An arginine on an exposed strand, next to a helix, marked the site addressed on this target, a bacterial thioredoxin family protein. The binder was a nanobody. All structures and outcomes below were predicted by computation, and none was tested experimentally.

Target sequence: MDVCLLYFEDCPSWKVTDRRLVAIATEHPEVRIRRQRVETLEQAERVGFRGSPTVLVDGADAFGSPDSAAGLSCRVYRTADGLAGAPTLEQLHAALGLTQEVTR

Starting nanobody: QVQLQESGGGLVQAGGSLRLSCAASGSTSSIVTMGWYRQAPGKLRELVAAIFSDGTTIYADSVKGRFTISRDNAKNTVYLQMNSLKAEDTAVYYCNALGDPGSEFEHYWGQGTQVTVSS

Backbone model:
Amino acid sequence: MDVCLLYFEDCPSWKVTDRRLVAIATEHPEVRIRRQRVETLEQAERVGFRGSPTVLVDGADAFGSPDSAAGLSCRVYRTADGLAGAPTLEQLHAALGLTQEVTR
Amino acid sequence: QVQLQESGGGLVQAGGSLRLSCAASGSTSSIVTMGWYRQAPGKLRELVAAIFSDGTTIYADSVKGRFTISRDNAKNTVYLQMNSLKAEDTAVYYCNALGDPGSEFEHYWGQGTQVTVSS
Repeated sequence: MDVCLLYFEDCPSWKVTDRRLVAIATEHPEVRIRRQRVETLEQAERVGFRGSPTVLVDGADAFGSPDSAAGLSCRVYRTADGLAGAPTLEQLHAALGLTQEVTR
Repeated sequence: QVQLQESGGGLVQAGGSLRLSCAASGSTSSIVTMGWYRQAPGKLRELVAAIFSDGTTIYADSVKGRFTISRDNAKNTVYLQMNSLKAEDTAVYYCNALGDPGSEFEHYWGQGTQVTVSS
């Protein structure tokens, strides 16, 4: 499983997501994690960047919907604690399919 | 590249203690996490404890209160203090370092050290 963190430097919430992905890689060392900095709209369109942070799982946006568009912006995630700039650890586990065998 | 050298395993009676050590060498400035995993025969390898670069620690529920992970930054060494050992703690214990050399995180593994807890 390949996970790619796409980020825009000026949106600091990618650092929160990065730290959560490090925790996931520590729990699940079989998950490969890389980062890719996005600096231009042309890059964003090419890689499917839909705001910082974007999390790709095997090349697909783990939190994307048909109404999401590529752009150099700060992304908002709807979480159990309200709106945030990063998905929660629980949301990341679910998006990566890592919680059902070990939970409980 | 990171190399890991483990030590401290062995045979111990139930209720006893052991201290595992793991010394890292090579590209150690890239390390973001160090930790310990264990694998018992016929079981999957599981996380035991890890320490992050900011000093935050995490523990498996089965070892909380009994095991303590710590780090000596000057020596690039992590320790696992294992107290109140139980037969169920018997496993091969592996040191791991997670490196961030730039764009892709990479795991480095020790060769493992056997811990055997006799009743």

Residues are numbered sequentially along each chain, not by an antibody scheme. At the start, the nanobody's CDR3 loop ran along the target strand from Ile33 to that arginine, Arg35. CDR1 and CDR2 faced the target helix bearing Arg19, Val22 and Thr26, while framework residues covered the target's Pro29. Every mutation was made in the nanobody, on the running best, which was initially the starting design.

## Variant 1: position 100

The predicted interaction with the target suffered greatly with tryptophan in place of Asp100. This CDR3 aspartate had formed a salt bridge with the target's Arg35, and the variant could not be placed reliably. Exchanging a complementary charge for a bulky, neutral ring was probably responsible.

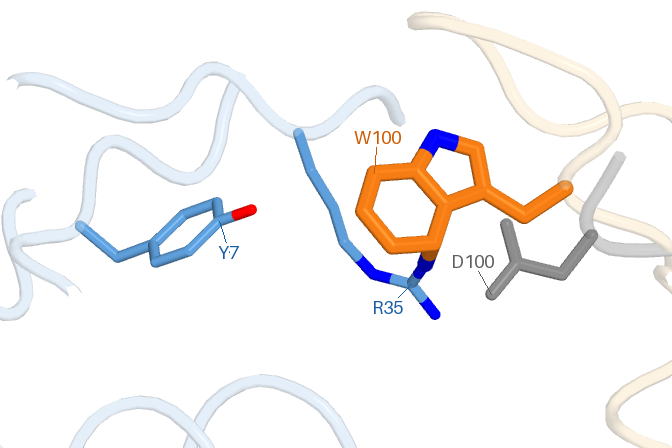
Tryptophan (orange) in place of Asp100 (gray), with target residues Tyr7 and Arg35 (blue). Throughout, dashed lines are the polar contacts of just the one model drawn; the text follows the consensus of the predictions, so the two can differ.

## Variant 2: positions 102, 103 and 105

With phenylalanine in place of Gly102, glycine in place of Ser103 and leucine in place of Phe105, predicted binding underperformed the running best. Positions 102 and 103 lost their backbone hydrogen bonds to the target's Arg35, and the nanobody's Glu104 lost its salt bridge to target Arg32. Leucine kept the target's Ile33 but lacked the ring's packing against Val22 and Arg35. Together, the mutations appeared to loosen CDR3 from the strand.

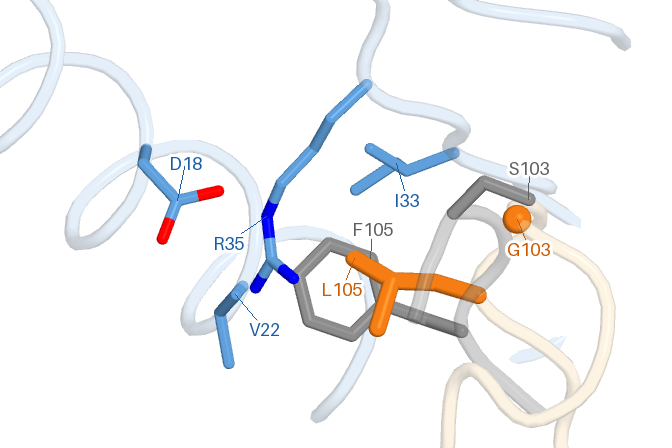
Leucine in place of Phe105 and glycine in place of Ser103, with target Asp18, Val22, Ile33 and Arg35.

## Variant 3: positions 98, 105 and 107

Asparagine in place of Leu98, leucine in place of Phe105 and tryptophan in place of His107 made for a much worse predicted binder. No dependable binding orientation emerged. Leu98 had grazed the target helix, Phe105 had spanned helix and strand, and His107 had hydrogen-bonded to the backbone of target Ala25 while resting on Pro29. Their separate contributions could not be resolved.

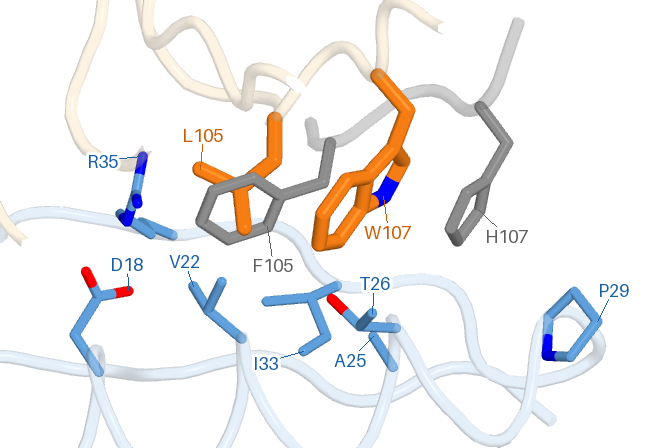
Leucine in place of Phe105 and tryptophan in place of His107, with target residues including Val22, Ala25, Pro29 and Ile33.

## Variant 4: position 105

Tyrosine in place of Phe105 improved predicted binding. The ring kept its packing against the target's Val22, Ile33 and Arg35, and its backbone still paired with Ile33. Tyrosine added hydrogen bonds to the target's Asp18 and Arg35, along with packing against Asp18. Its hydroxyl apparently suited the polar rim of this otherwise hydrophobic patch. The variant became the running best.

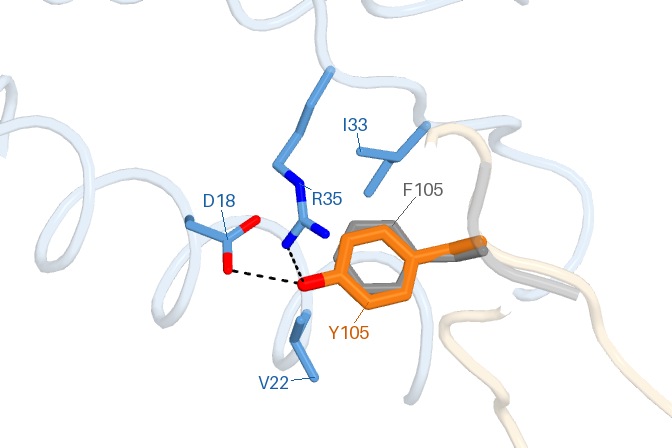
Tyrosine in place of Phe105, with target Asp18, Val22, Ile33 and Arg35.

## Variant 5: positions 54, 103 and 105

Alanine in place of Asp54, aspartate in place of Ser103 and isoleucine in place of Tyr105 were a large step backward in predicted binding. The complex was too uncertain for contacts to be assigned. In the running best, Asp54 of CDR2 only brushed the target's Arg19, and Ser103 bonded to target Arg35 through its backbone. Losing the tyrosine's ring and hydroxyl was a plausible cause, though not an isolated one.

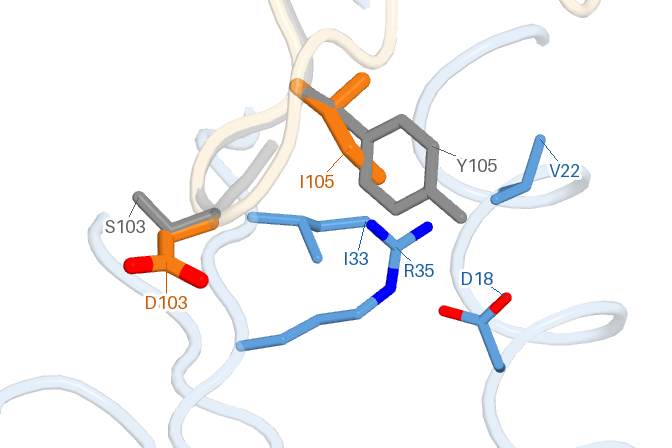
Isoleucine in place of Tyr105 and aspartate in place of Ser103, with target Asp18, Val22, Ile33 and Arg35.

## Variant 6: positions 33, 52 and 105

With glutamine in place of Thr33, leucine in place of Phe52 and phenylalanine in place of Tyr105, the nanobody was expected to bind far less tightly. Glutamine gained a hydrogen bond to the target's Thr26, but leucine covered only target Val22, where the CDR2 ring had also covered Ala23 and Thr26. Position 105 gave up its hydrogen bonds to target Asp18 and Arg35. These losses seemingly outweighed the gain.

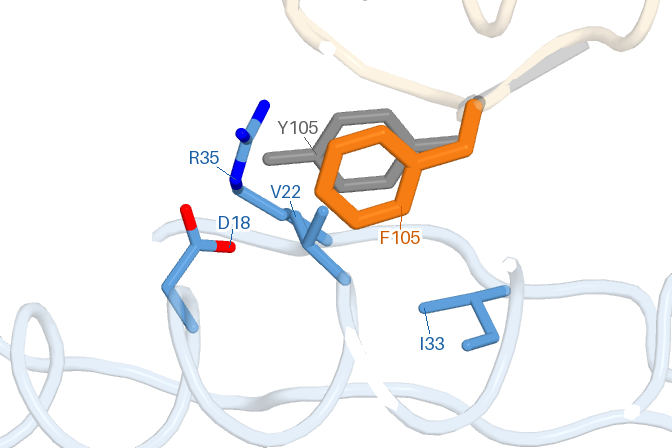
Phenylalanine in place of Tyr105, with target Asp18, Val22, Ile33 and Arg35.

## Variant 7: positions 33 and 106

The modelled interaction benefited from valine in place of Thr33 and isoleucine in place of Glu106. In CDR1, threonine had rested against the target's Thr26, whereas valine only skimmed Val22 and Thr26. Position 106 made no lasting contact before or after. The nanobody's Phe52 gained packing against target Arg19, but the mutated residues' own contacts did not explain the improvement. Both mutations were carried forward.

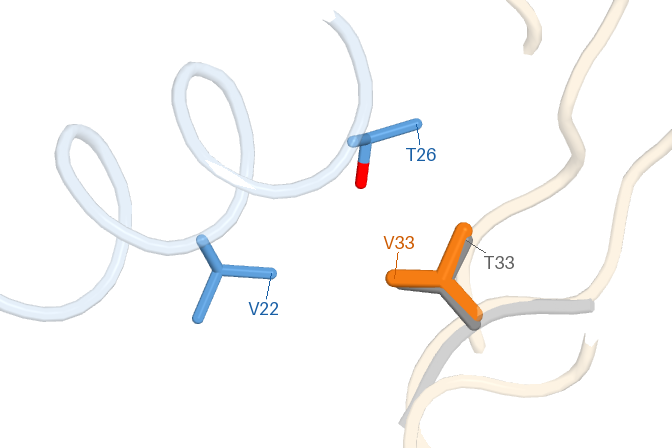
Valine in place of Thr33, with target Val22 and Thr26.

## Variant 8: position 59

With asparagine in place of Tyr59, predicted binding roughly paralleled the running best. The CDR2 tyrosine had no persistent contact, and asparagine came only lightly against Val102 and Thr103 in the target's tail. The nanobody's Phe52 and Asp54 lost their contacts with target Arg19 at little apparent net cost. The mutation was not kept.

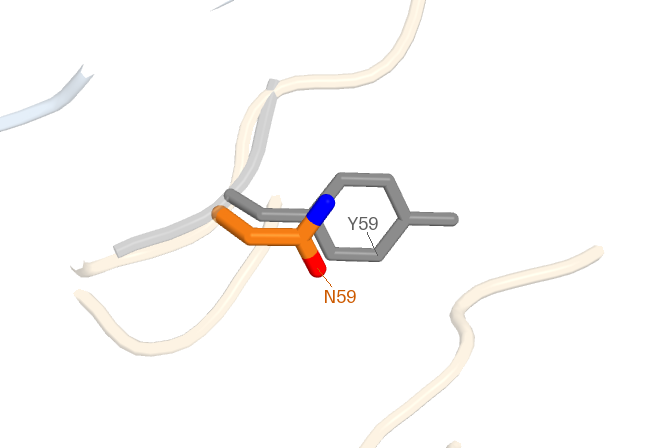
Asparagine in place of Tyr59, with no target residue near enough to be drawn.

## Variant 9: positions 52, 103 and 105

Threonine in place of Phe52, glycine in place of Ser103 and methionine in place of Tyr105 made for a far poorer binder in the prediction. Threonine lost the ring's hold on the target's Arg19, Val22 and Ala23. Methionine retained target Val22 and Ile33 but not Asp18 or Arg35. Glycine preserved the backbone bond to target Arg35, so removal of the aromatic rings seemed the likelier cause.

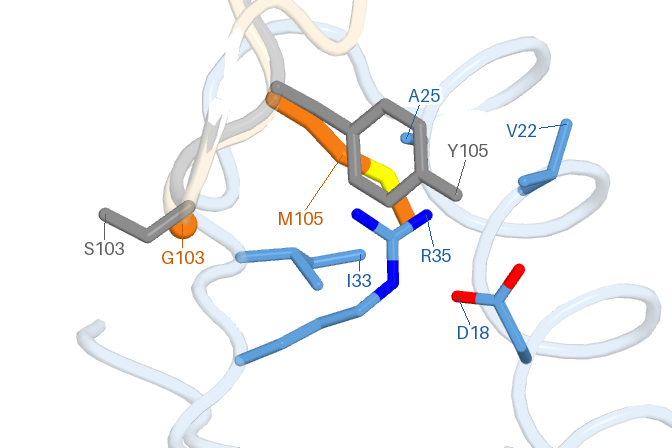
Methionine in place of Tyr105 and glycine in place of Ser103, with target residues including Asp18, Val22, Ile33 and Arg35.

## Variant 10: positions 52 and 105

Tyrosine in place of Phe52 and glutamine in place of Tyr105 sharply reduced predicted binding. The new tyrosine still lay against the target's Arg19 and Val22, though no longer Ala23. Glutamine held only target Ile33, leaving Asp18, Val22 and Arg35. A flexible polar side chain seemed a poor substitute for a ring between helix and strand.

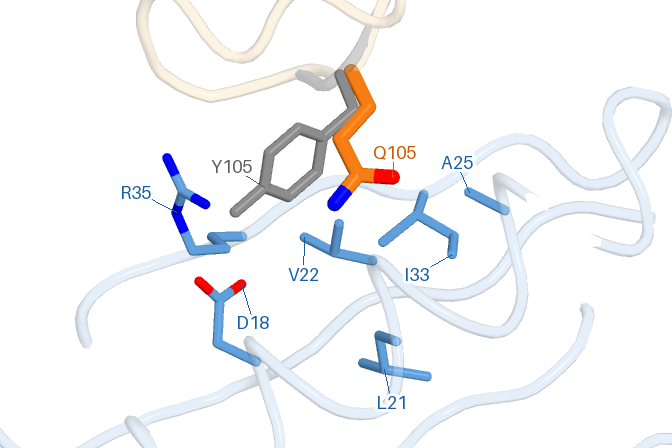
Glutamine in place of Tyr105, with target residues including Asp18, Val22, Ile33 and Arg35.

## Variant 11: position 99

In terms of predicted binding, alanine in place of Gly99 was neither a clear gain nor a clear loss. Neither residue engaged the target consistently, and CDR3 apparently had room for the added methyl group. Glycine was retained.

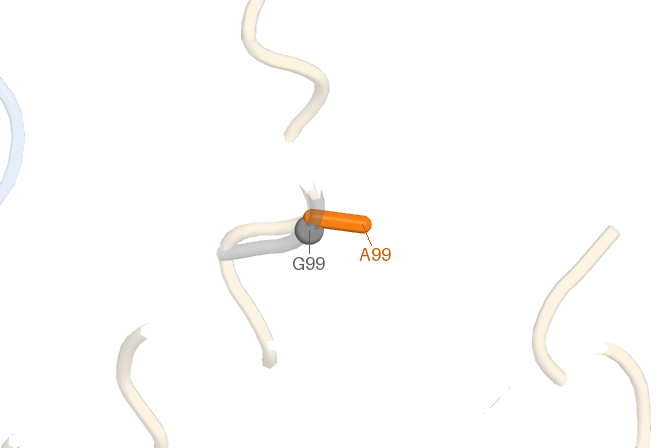
Alanine in place of Gly99, with no target residue within drawing range.

## Variant 12: position 103

With aspartate in place of Ser103, the nanobody was expected to bind about as tightly as before. The backbone hydrogen bond to the target's Arg35 persisted, but the new carboxylate formed no salt bridge. Placing opposite charges near each other was seemingly not enough, and the running best stood.

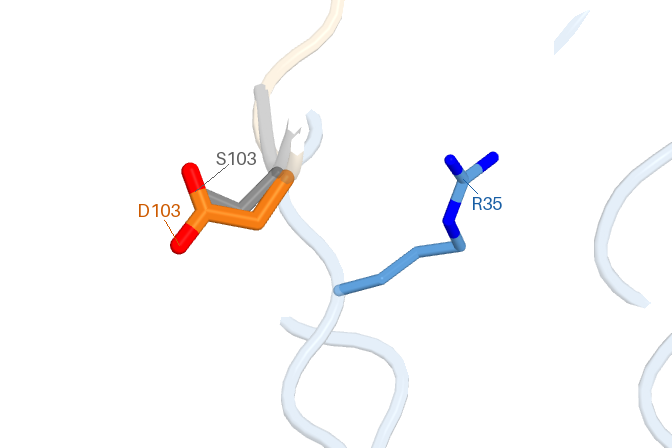
Aspartate in place of Ser103, with target Arg35.

## Variant 13: position 56

The computed interaction was essentially unaffected by isoleucine in place of Thr56. This CDR2 position exchanged a marginal contact with the target's Arg19 for packing against Arg104 at the target's C-terminus. A lone contact with a chain end, often a mobile region, may have been worth little. The mutation was not adopted.

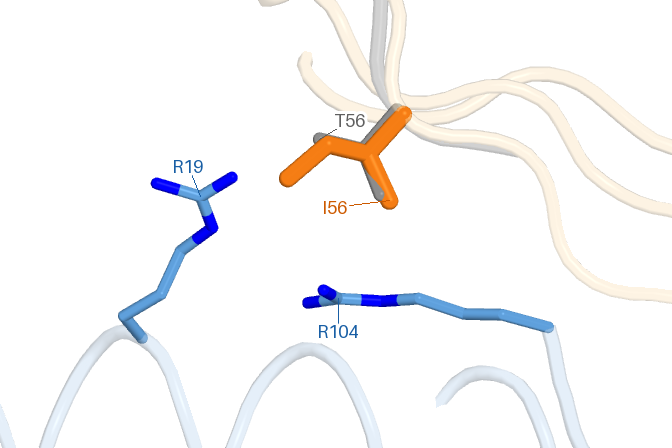
Isoleucine in place of Thr56, with target Arg19 and Arg104.

## Variant 14: position 98

With alanine in place of Leu98, predicted binding fell far short of the running best. Leucine had made only glancing contact with the target's Val22, Ala25 and Thr26, yet without it no reliable complex was obtained. Those contacts hardly explained the loss. Leucine may have supported the shape of CDR3 or filled space beside the helix.

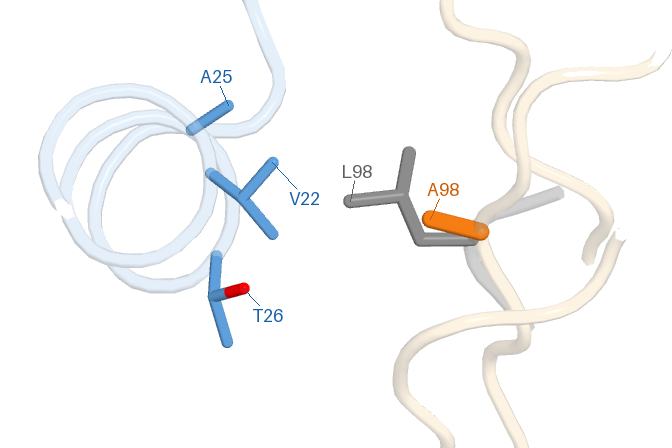
Alanine in place of Leu98, with target Val22, Ala25 and Thr26.

## Variant 15: positions 52 and 104

Tyrosine in place of Phe52 and valine in place of Glu104 made for a largely unchanged predicted binder. Tyrosine sat more loosely on the target helix, near Val22, Ala23 and Thr26. Valine kept the packing against target Arg34 but forfeited the salt bridge to Arg32, which thus appeared dispensable. Tolerance of Tyr52 here also pointed to Gln105 as the main liability in variant 10. Neither mutation was kept.

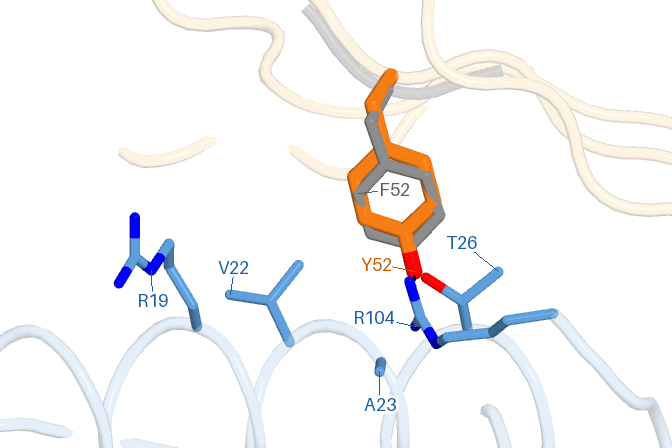
Tyrosine in place of Phe52, with target residues including Arg19, Val22, Ala23 and Thr26.

## Variant 16: positions 54, 105 and 107

Glutamine in place of Asp54, valine in place of Tyr105 and lysine in place of His107 greatly reduced modelled binding. The nanobody found no trustworthy position on the target. The mutations removed the charge paired with target Arg19, the ring between helix and strand, and the imidazole beside target Ala25 and Pro29. Any of these could have contributed.

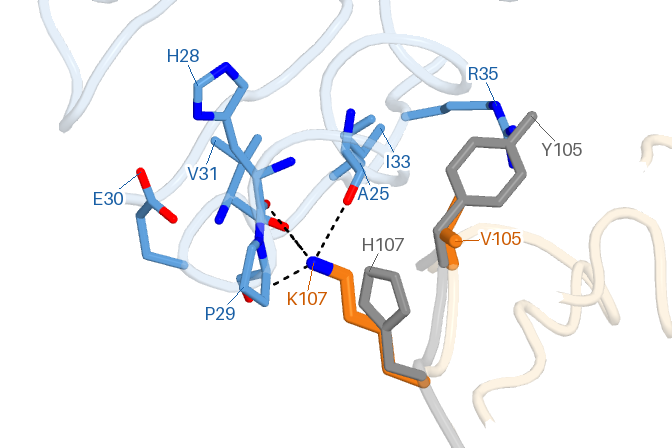
Valine in place of Tyr105 and lysine in place of His107, with target residues including Ala25, Pro29, Ile33 and Arg35.

## Variant 17: positions 98, 100 and 105

Tyrosine in place of Leu98, alanine in place of Asp100 and glycine in place of Tyr105 were a major step backward in predicted binding. Tyr98 packed more fully than leucine against the target's Val22 and Ala25. However, alanine lost the salt bridge to target Arg35, glycine kept only the backbone bond to target Ile33, and the nanobody's Glu104 parted from target Arg32. Extra helix contact apparently could not offset a weakened hold on the strand.

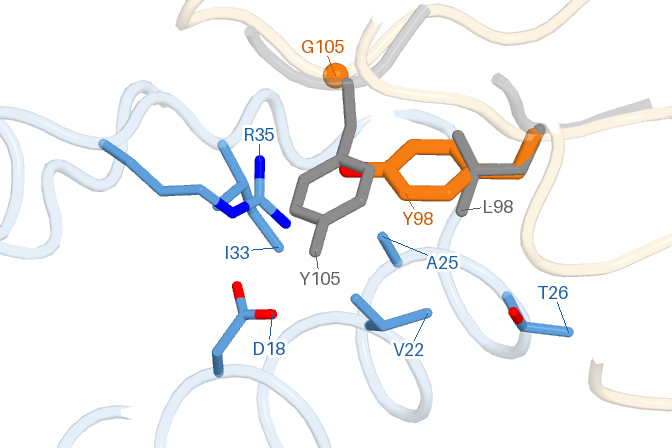
Glycine in place of Tyr105 and tyrosine in place of Leu98, with target residues including Val22, Ala25, Ile33 and Arg35.

## Variant 18: positions 56, 101 and 103

With isoleucine in place of Thr56, isoleucine in place of Pro101 and aspartate in place of Ser103, the nanobody was expected to bind more tightly. Asp103 now added packing and a salt bridge to its backbone bond with the target's Arg35, and Ile56 lay against target Arg104. Elsewhere, the nanobody's Phe52 regained target Thr26, while its Tyr59 and Lys64 hydrogen-bonded to the backbones of target Thr103 and Arg104, respectively.

Position 101 had no steady contact with either side chain. Because Ile56 and Asp103 had each been neutral alone, removing the rigid proline may have let CDR3 settle differently, although that mutation was never tested separately. All three were carried forward.

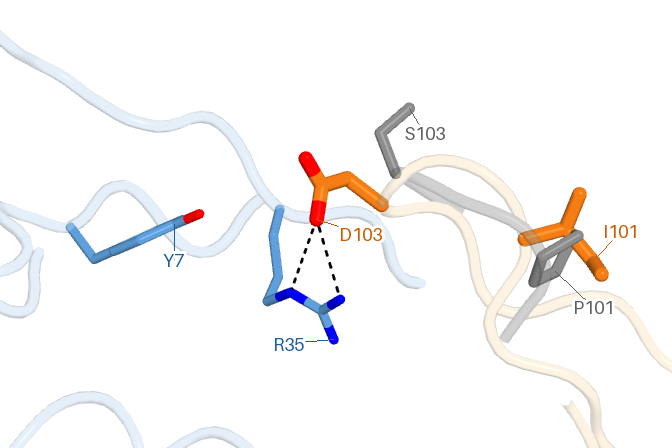
Aspartate in place of Ser103 and isoleucine in place of Pro101, with target Tyr7 and Arg35.

## The final design and the target's preferences

Variant 18 was the best design overall, with a confidently modelled interface and far better predicted binding than the start. It carried Val33, Ile56, Ile101, Asp103, Tyr105 and Ile106.

Final nanobody: QVQLQESGGGLVQAGGSLRLSCAASGSTSSIVVMGWYRQAPGKLRELVAAIFSDGITIYADSVKGRFTISRDNAKNTVYLQMNSLKAEDTAVYYCNALGDIGDEYIHYWGQGTQVTVSS

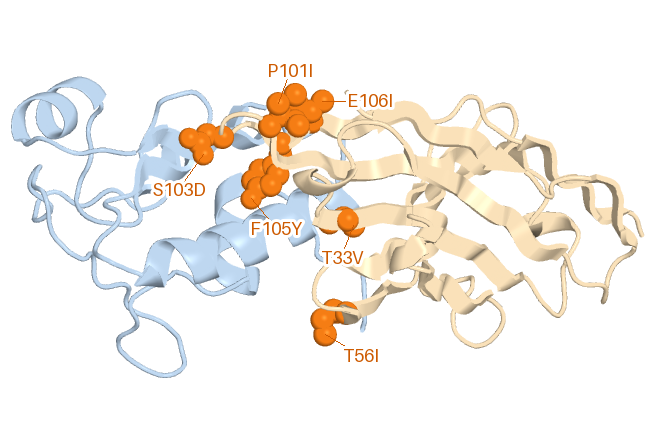
The final complex, with the target in pale blue, the nanobody in pale orange and side chains differing from the start as orange spheres.

The predictions favored tyrosine at nanobody position 105, with its ring against the target's Val22 and Ile33 and its hydroxyl near Asp18 and Arg35. They also favored backbone pairing along the target strand and acidic side chains around Arg35, supplied by Asp100 and, in the final loop, Asp103. Beside the target helix, they favored leucine at nanobody position 98 and an aromatic ring at 52.

The nanobody's Tyr37, His107 and Trp109 covered target Pro29, its Asp54 paired with target Arg19, and residues in and around CDR2 held the target's tail, although the individual worth of these contacts was not established. The changes to avoid, according to the predictions, were shrinking Leu98 to alanine, putting a bulky neutral residue at 100, and replacing Tyr105, which always accompanied a large loss, albeit alongside other mutations.